# A nanobody interface with a DUF4180 domain-containing protein

## The starting design

The starting design was a nanobody (VHH) set against a largely helical face of its target, a DUF4180 domain-containing protein from Alphaproteobacteria.

Target sequence: MSTYTLPAAGPPIATEDDARDVVGDALGQGAELVVIPVERLSPDFFRLGTGLAGAVLQKFTNYRLRVAIVGDISAYAAKSAPLRDFVRESNRRGEVRFLASEAEL

Starting nanobody: QVQLQESGGGLVQAGGSLRLSCAASGYSVSRLVMGWYRQAPGKEREFVAAISVDGDTAYADSVKGRFTISRDNAKNTVYLQMNSLKPEDTAVYYCAAIRGTRSMRRYWGQGTQVTVSS

This is the structural model for those sequences.
């Protein structure tokens, strides 16, 4: 499986257009999996009421790209039952996975 | 199995336009991620444009604003409208399709030559 891993340093993905740019880079490399460090996501991504998680992740799945979000989200998850439910269901389906570390890939 | 046939390539003067077509058979383009790639002599194949199943589009930076990908489901065909062509756009252009989500299969056409003269 060809993988495109975003560097941890860089501007946050804060809009659908930001996600589309990452999609273009992934397609350009022939990637099938995109690895996104948590620090590359806007904090609004983890506030489900913003709609940002849905908008961003749908861009990837529309292009048949799998996504792994890697890093510690425990501070966000502690404060949000909807986020915990979303992460559990997302991991169950497997197209978008939330992982504590790259070792879990 | 998906079969792809490109057409519309040719020789064109810089600043000119061409429209490439990719006729698909064996599967509906409405259920595929369709894309265009290109390869210049001595270079690796590079991404140009893609259209998702639900019609969203993505482009390489080098062609944004000049190229447009579109899809005609009734004709089972994908197009690349190339405007404001430059000599550096000279390449063999390939249509590509991705089918499936778990066993992703990539299909390629034979390619069509685009040559942009200065």
């Amino acid at each position: 499986m060809s993988t495109y891993t975003l560097p941890a340093a860089g501007p946050p993905i804060a809009t659908e257009d930001d996600a589309r740019d990452v999609v273009g880079d992934a397609l350009g490399q022939g990637a099938e999996l995109v690895v996104i460090p948590v620090e590359r996501l806007s904090p609004d991504f983890f506030r489900l009421g913003t709609g940002l998680a849905g908008a961003v992740l749908q861009k990837f799945t529309n292009y048949r790209l799998r996504v792994a979000i890697v890093g510690d989200i425990s501070a966000y998850a502690a404060k949000s039952a909807p986020l915990r439910d979303f992460v559990r269901e997302s991991n169950r389906r497997g197209e978008v996975r939330f992982l504590a570390s790259e070792a879990e890939l | 199995q998906v079969q792809l046939q490109e057409s519309g390539g040719g020789l064109v003067q810089a600043g000119g336009s061409l429209r490439l077509s990719c006729a698909a058979s064996g599967y509906s383009v409405s259920r595929l991620v369709m894309g265009w790639y290109r390869q210049a002599p001595g270079k690796e194949r590079e991404f140009v444009a893609a259209i998702s199943v639900d019609g969203d589009t993505a482009y390489a930076d080098s062609v944004k604003g000049r190229f447009t990908i579109s899809r005609d489901n009734a004709k089972n065909t994908v197009y690349l409208q190339m405007n404001s062509l430059k000599p550096e756009d000279t390449a063999v252009y390939y249509c590509a399709a991705i089918r499936g989500t778990r066993s992703m299969r990539r299909y390629w056409g034979q390619g069509t030559q685009v040559t942009v003269s200065s």

All structures, and all verdicts on whether binding rose, fell or held steady, came from computation rather than measurement. Residues are numbered sequentially along each chain, not by an antibody convention.

The binder's CDR2 gathered around target Y63, with D56 forming salt bridges to target R20 and K59. V33 in CDR1 rested against target Y63 and R64, while framework residues Y37 and F47 met the helix carrying target L27. In CDR3, T101 and M104 both lay against target R64.

Each trial was compared with the reference, meaning the best design up to that point.

## CDR3 beside target E32 and R64

Trial 1 introduced M104R, and predicted affinity increased. The methionine had rested against target E32 and R64. Arginine stayed against E32, formed a salt bridge with it and hydrogen-bonded to the backbone of R64. A long, positively charged side chain probably suited these polar partners better. The variant became the reference.

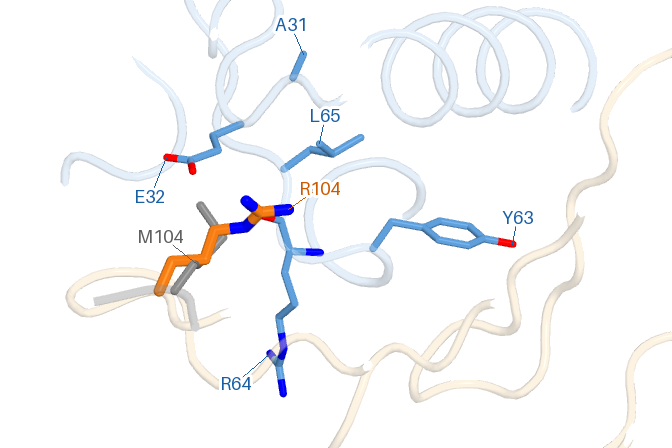
M104R beside target E32, Y63 and R64, with the old side chain in gray, the new one in orange and target residues in blue. Throughout, dashed lines are the polar contacts of just the one model drawn; the discussion ignores those that don't recur across predictions.

In trial 2, G100V+R104K was predicted to be very harmful. Binder G100 had only grazed target R64, while R104 had paired with target E32. The variant could not be placed reliably, so its contacts were unknown. Valine may have restricted the loop, or lysine may have failed to reproduce arginine's hydrogen bonding. Neither replacement was kept.

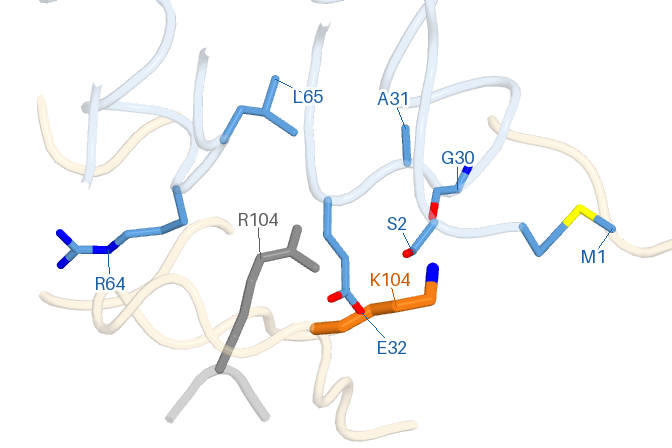
R104K laid onto the earlier design's pose, near target A31, E32 and R64.

## CDR2 and neighboring loops around target Y63

Trial 3 combined A58V+R99P and was predicted to be helpful. Binder position 58 kept its backbone hydrogen bond to target Y63, and valine added packing against Y63 and target R20, plausibly filling space that alanine left open. R99 had lacked a steady partner, whereas proline brushed target R64 and may have stiffened CDR3. Binder R104 also came near the like-charged target R66. Both replacements were carried forward, their separate contributions unresolved.

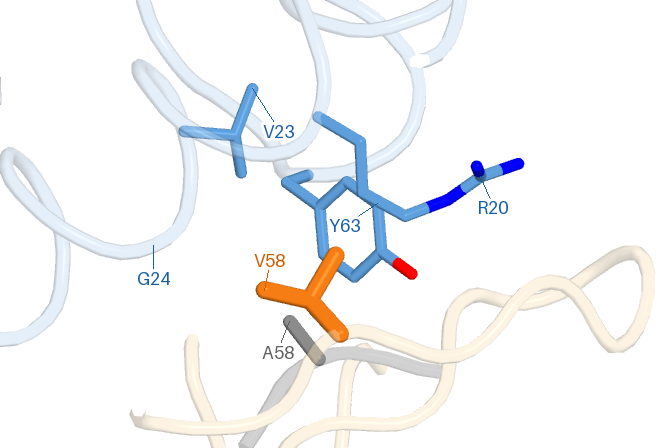
A58V among target R20, V23, G24 and Y63.

With V33D+D56I in trial 4, predicted affinity decreased sharply. Binder V33 had lain against target Y63 and R64, and D56 had combined salt bridges to target R20 and K59 with hydrogen bonds to Y63. No dependable complex emerged, and the pair was dropped. Either putting charge at a packing position or removing it from a polar one could have been responsible.

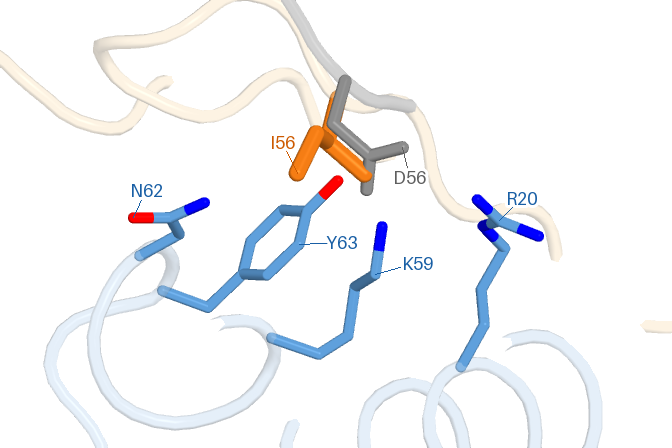
D56I superimposed on the earlier design's pose, with target R20, K59, N62 and Y63.

Trial 5 made S52A+V58Q+G100S, which increased predicted affinity. Alanine sat against target N62 and Y63 as serine had, and position 100 still only skimmed target R64. Glutamine retained valine's packing on target R20 and Y63, extended to L27 and hydrogen-bonded to the R20 backbone. Its length and polar tip offered a plausible explanation, although it was not tested alone. Binder Y37 lost its hydrogen bond to target L27, and D56 lost contact with target K59. All three replacements entered the reference.

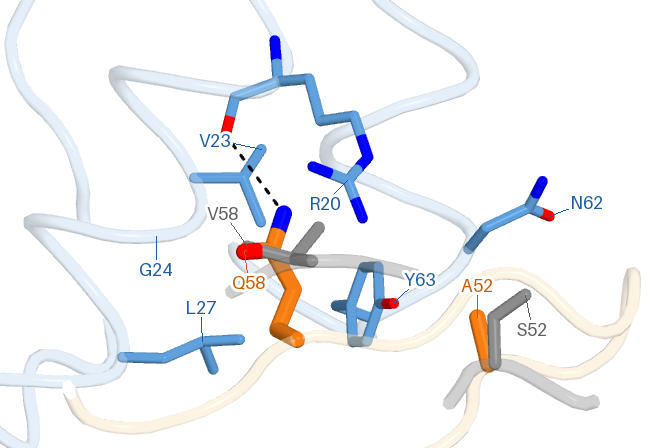
V58Q and S52A with target R20, L27, N62 and Y63.

Q58Y+T101R, in trial 6, was predicted to be harmful. Tyrosine lay along target R20, G24 and L27, but gave up glutamine's hydrogen bond and its contact with target Y63. Where T101 had grazed target R64, arginine packed against R64, R66 and E95, forming a salt bridge with E95 close to the positive R66. The losses at position 58 or this repulsion may have outweighed the gains, and the reference stood.

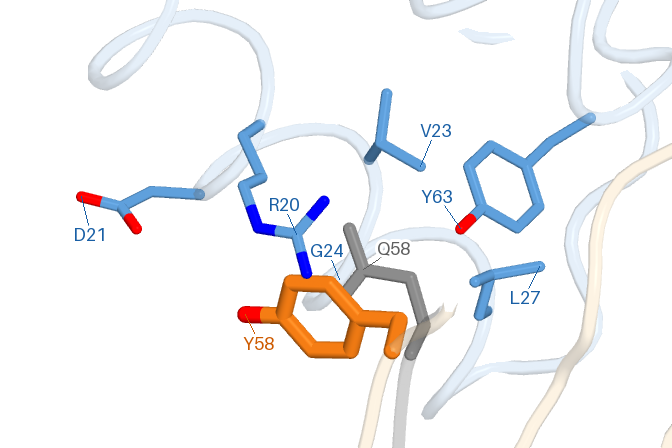
Q58Y beside target R20, G24, L27 and Y63.

Trial 7 tested V33I+A52L, and predicted affinity fell steeply. Binder V33 had contacted target Y63 and R64, and A52 had contacted target N62 and Y63. The variant had no reliable placement and was discarded. Both side chains grew, so crowding around Y63 was a possible cause.

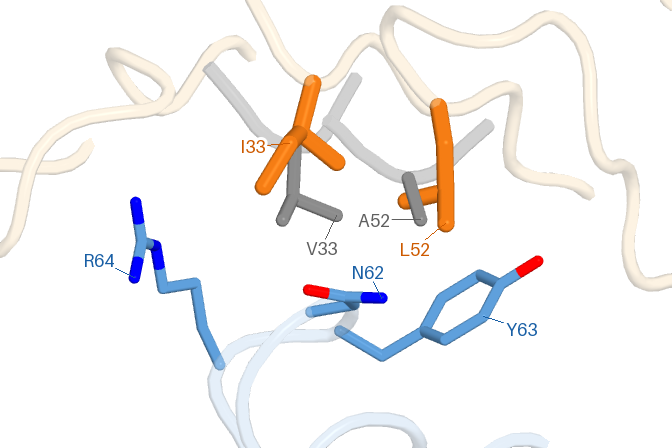
V33I and A52L next to target N62, Y63 and R64.

## The CDR2 segment facing target R20 and N62

In trial 8, D56I+T57Y produced a large decrease in predicted affinity. Isoleucine could supply neither the salt bridge from D56 to target R20 nor its side-chain hydrogen bond to target Y63. Binder T57 had bonded to the same residues through its backbone, which a bulky tyrosine might have displaced. The new contacts could not be established, and neither replacement was retained.

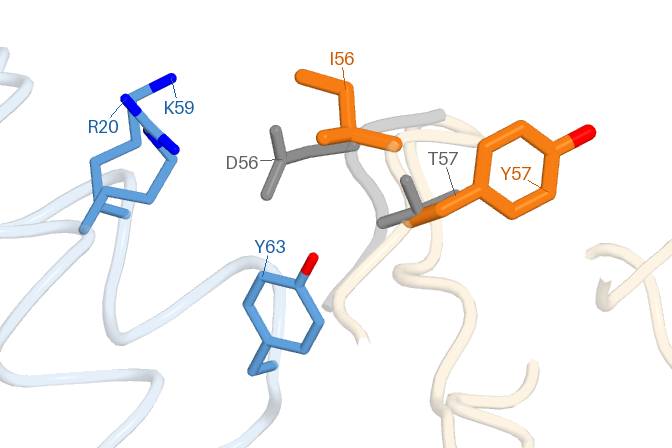
D56I and T57Y with target R20, K59 and Y63.

Trial 9, D54N+T57E, was predicted to be harmful. Binder D54 had hydrogen-bonded to target N62, which asparagine scarcely reached, while glutamate preserved the backbone bonds from position 57 to target R20 and Y63. Binder R104 also stopped packing against target R66. These losses may have mattered more than the gains elsewhere, which included a restored salt bridge from D56 to target K59. The reference was unchanged.

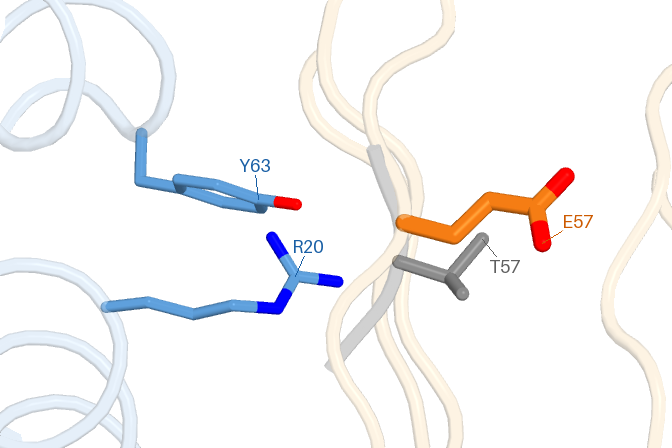
T57E near target R20 and Y63.

For D56L+P99Q in trial 10, predicted affinity decreased greatly. Leucine resembles aspartate in size but lacks the carboxylate that had engaged target R20 and Y63. Binder P99 by now made a backbone hydrogen bond to target R64, and glutamine may have loosened that stretch of CDR3. The complex was too uncertain to test either explanation, and the variant was set aside.

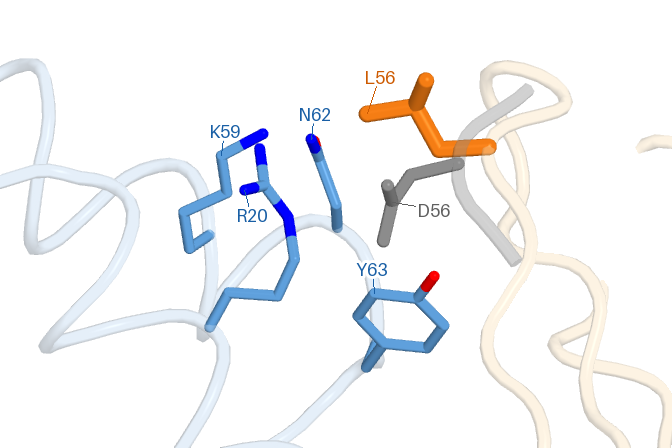
D56L among target R20, K59, N62 and Y63.

Trial 11 paired D56Y+R104I and was predicted to be strongly harmful. In the reference, binder D56 formed a salt bridge with target R20, while R104 now lay against target R66 and paired with target E95. Removing both charges probably weakened separate parts of the interface, though no trustworthy structure was available to show it. The pair was rejected.

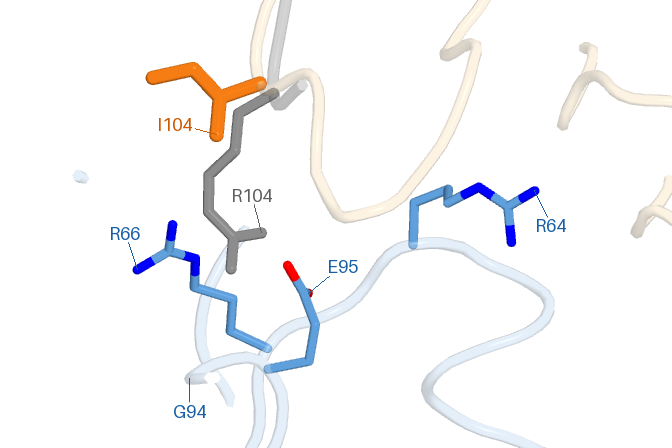
R104I laid onto the earlier design's pose, beside target R64, R66 and E95.

D56N+T57V+I98L, in trial 12, also lowered predicted affinity sharply. Asparagine removed the charge facing target R20, valine altered a residue whose backbone bonded to target R20 and Y63, and leucine reshaped a side chain resting on target R64. Although each replacement roughly conserved size, together they left the binder without a dependable placement. None could be singled out, and none was kept.

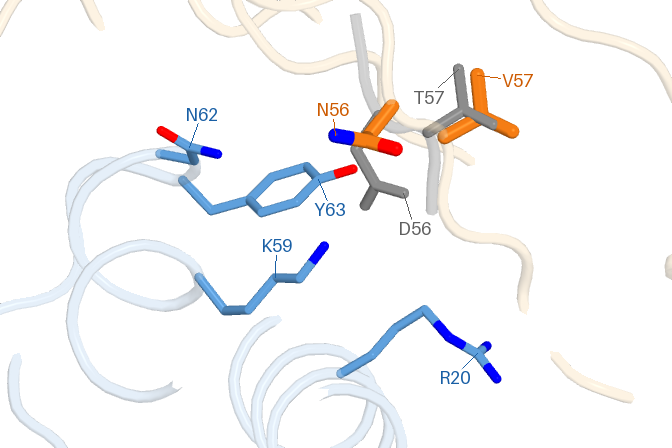
D56N and T57V with target R20, K59, N62 and Y63.

Trial 13 introduced A52N+T57L, a combination predicted to be very harmful. Binder A52 had fitted against target N62 and Y63, and the T57 backbone had bonded to target R20 and Y63. The variant's contacts remained undetermined, and it was dropped. Together with trial 7, the result suggested that position 52 had little room beyond alanine or serine, although neither trial isolated it.

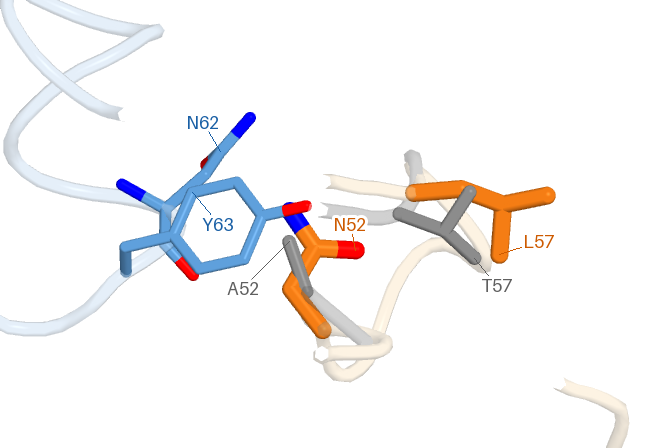
A52N and T57L beside target N62 and Y63.

In trial 14, D56V+S100G+R102I caused a steep decrease in predicted affinity. Binder S100 had made only glancing contact with target R64, and R102 had no stable partner. Loss of the D56 carboxylate beside target R20 and Y63 was therefore the simplest explanation, but without a reliable complex an effect on CDR3 shape could not be excluded. The reference was retained.

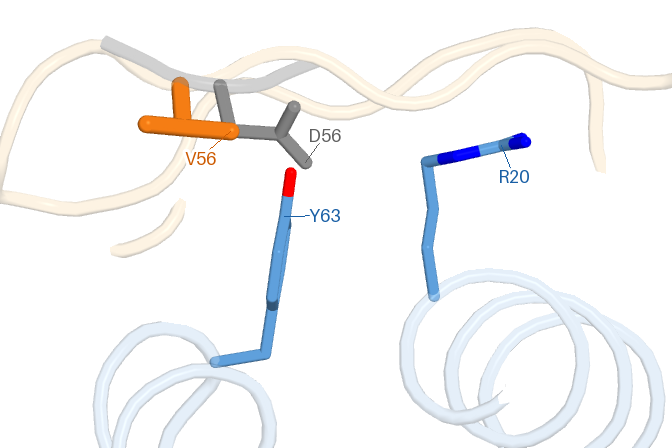
D56V next to target R20 and Y63.

Trial 15 made R31Q+D56N+S100A and was predicted to be highly harmful. Binder position 31, previously unengaged, gained a backbone hydrogen bond to target R64, which position 100 still only brushed. Asparagine at 56 kept the hydrogen bonds to target Y63 but lost the packing against it and the salt bridge to target R20. This suggested that hydrogen bonding alone could not stand in for aspartate. The replacements were not adopted.

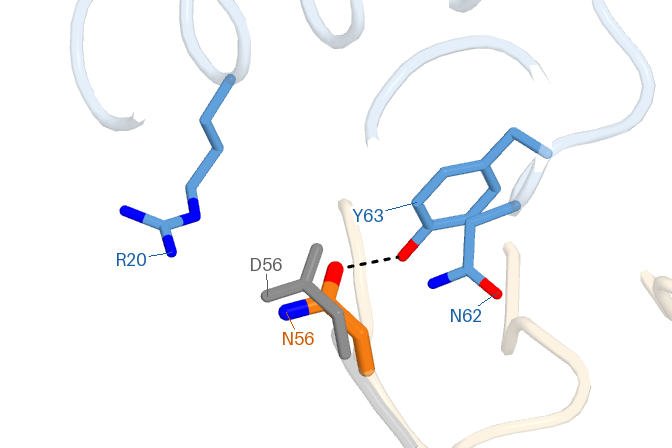
D56N with target R20, N62 and Y63.

## CDR3 along target R64 and R66, and the Y63 surface

With Q58V+R104Y in trial 16, predicted affinity decreased. Valine still touched target R20 and Y63, but lacked glutamine's reach to target L27 and its hydrogen bond to the R20 backbone. Tyrosine only grazed target R66, against which arginine had packed, and the salt bridge to target E95 disappeared. A regained salt bridge from binder D56 to target K59 apparently did not compensate, and the reference stood.

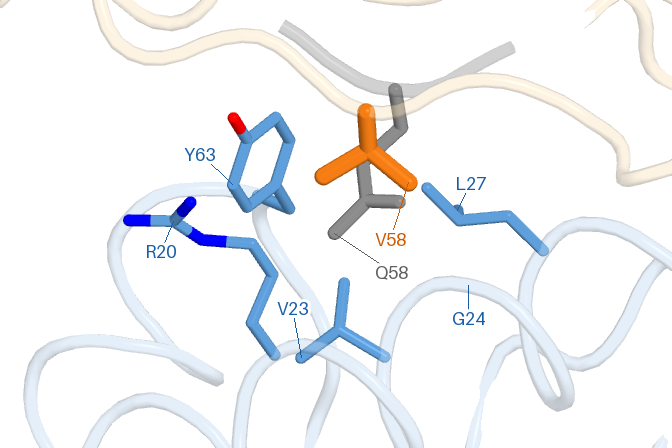
Q58V among target R20, V23, L27 and Y63.

Trial 17 tested T101S+R102G, and predicted affinity increased greatly. Serine touched target R64 as lightly as threonine had. Binder R102 had made no lasting contact, but G102 and its neighbor S103 both formed backbone hydrogen bonds to R64, while V33 ceased to pack against it. Glycine's flexibility may have let the loop settle around R64, and removing a positive charge near this basic patch may also have helped. Both replacements were carried forward, with the credit undivided.

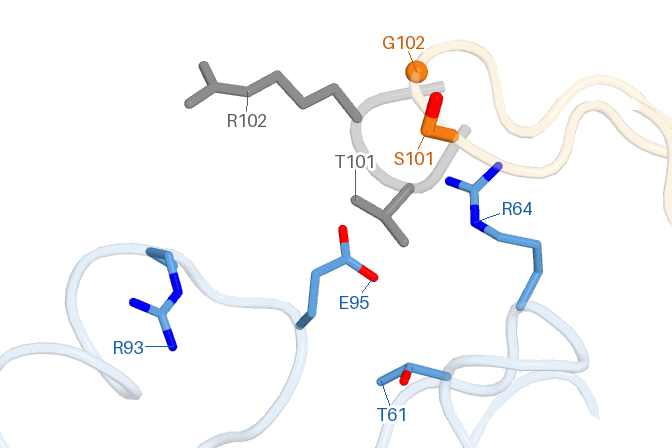
R102G and T101S near target T61, R64, R93 and E95.

R104Y alone, in trial 18, was predicted to be harmless, leaving affinity about the same. Arginine had packed against target R64 and R66, bonded to the R64 backbone and formed a salt bridge with target E95. Tyrosine lay against all three residues and hydrogen-bonded to E95. Relief of charge repulsion may have balanced the lost bonds. It engaged more fully than in trial 16, perhaps because the loop had changed, but the reference kept arginine.

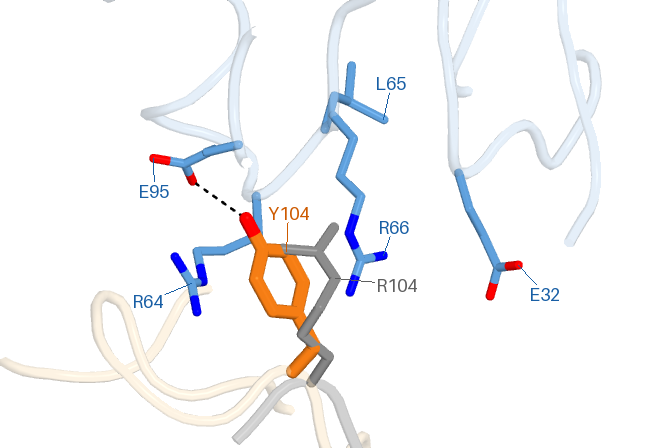
R104Y beside target E32, R64, R66 and E95.

In trial 19, V33I+D56S decreased predicted affinity. Isoleucine kept valine's contact with target Y63 and added one with target R64. Serine preserved the hydrogen bonds to Y63 but lost aspartate's packing there and its salt bridge to target R20. As in trial 15, those losses were a plausible cause, though not an isolated one. Neither replacement was kept.

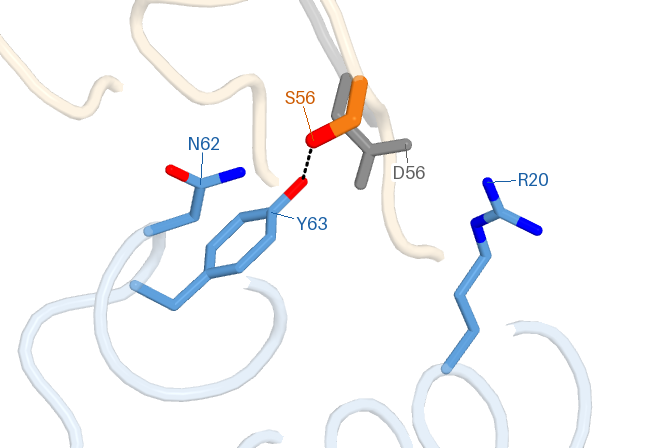
D56S with target R20, N62 and Y63.

## The complete interface

The best design overall came from trial 17 and had much higher predicted affinity than the start, with a confidently modelled interface. Relative to the starting nanobody, it carried S52A+A58Q+R99P+G100S+T101S+R102G+M104R.

Final nanobody: QVQLQESGGGLVQAGGSLRLSCAASGYSVSRLVMGWYRQAPGKEREFVAAIAVDGDTQYADSVKGRFTISRDNAKNTVYLQMNSLKPEDTAVYYCAAIPSSGSRRRYWGQGTQVTVSS

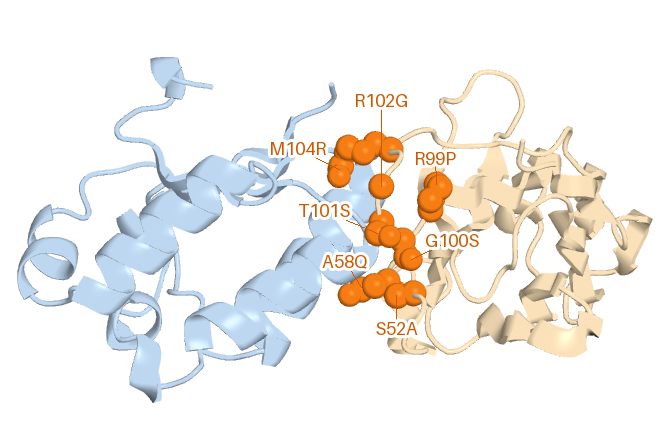
The whole final complex, with the target in pale blue, the binder in pale orange and side chains that differ from the start as orange spheres.

The predictions favored a binder that surrounded target Y63 with compact side chains at positions 33, 50 and 52, while framework F47 covered target L27 and G28. In CDR2 they favored aspartate at 54 for a hydrogen bond to target N62, aspartate at 56 to link target R20 and Y63, and an undisturbed backbone at 57. Glutamine at 58 combined packing along the helix with a hydrogen bond to the R20 backbone.

In CDR3, the predictions favored a loop that offered its backbone to target R64 through P99, G102 and S103, with I98 packing alongside. Position 104 suited a large side chain with a polar end able to reach target E95, and arginine and tyrosine served about equally in the final loop.

The predictions argued most consistently against replacing binder D56: every variant that did so lost predicted affinity, although each also carried other replacements. With the same caveat, they disfavored larger side chains at 52 and replacement of T57. Added contacts elsewhere did not reliably make up for disturbing the polar network around target R20, N62 and Y63.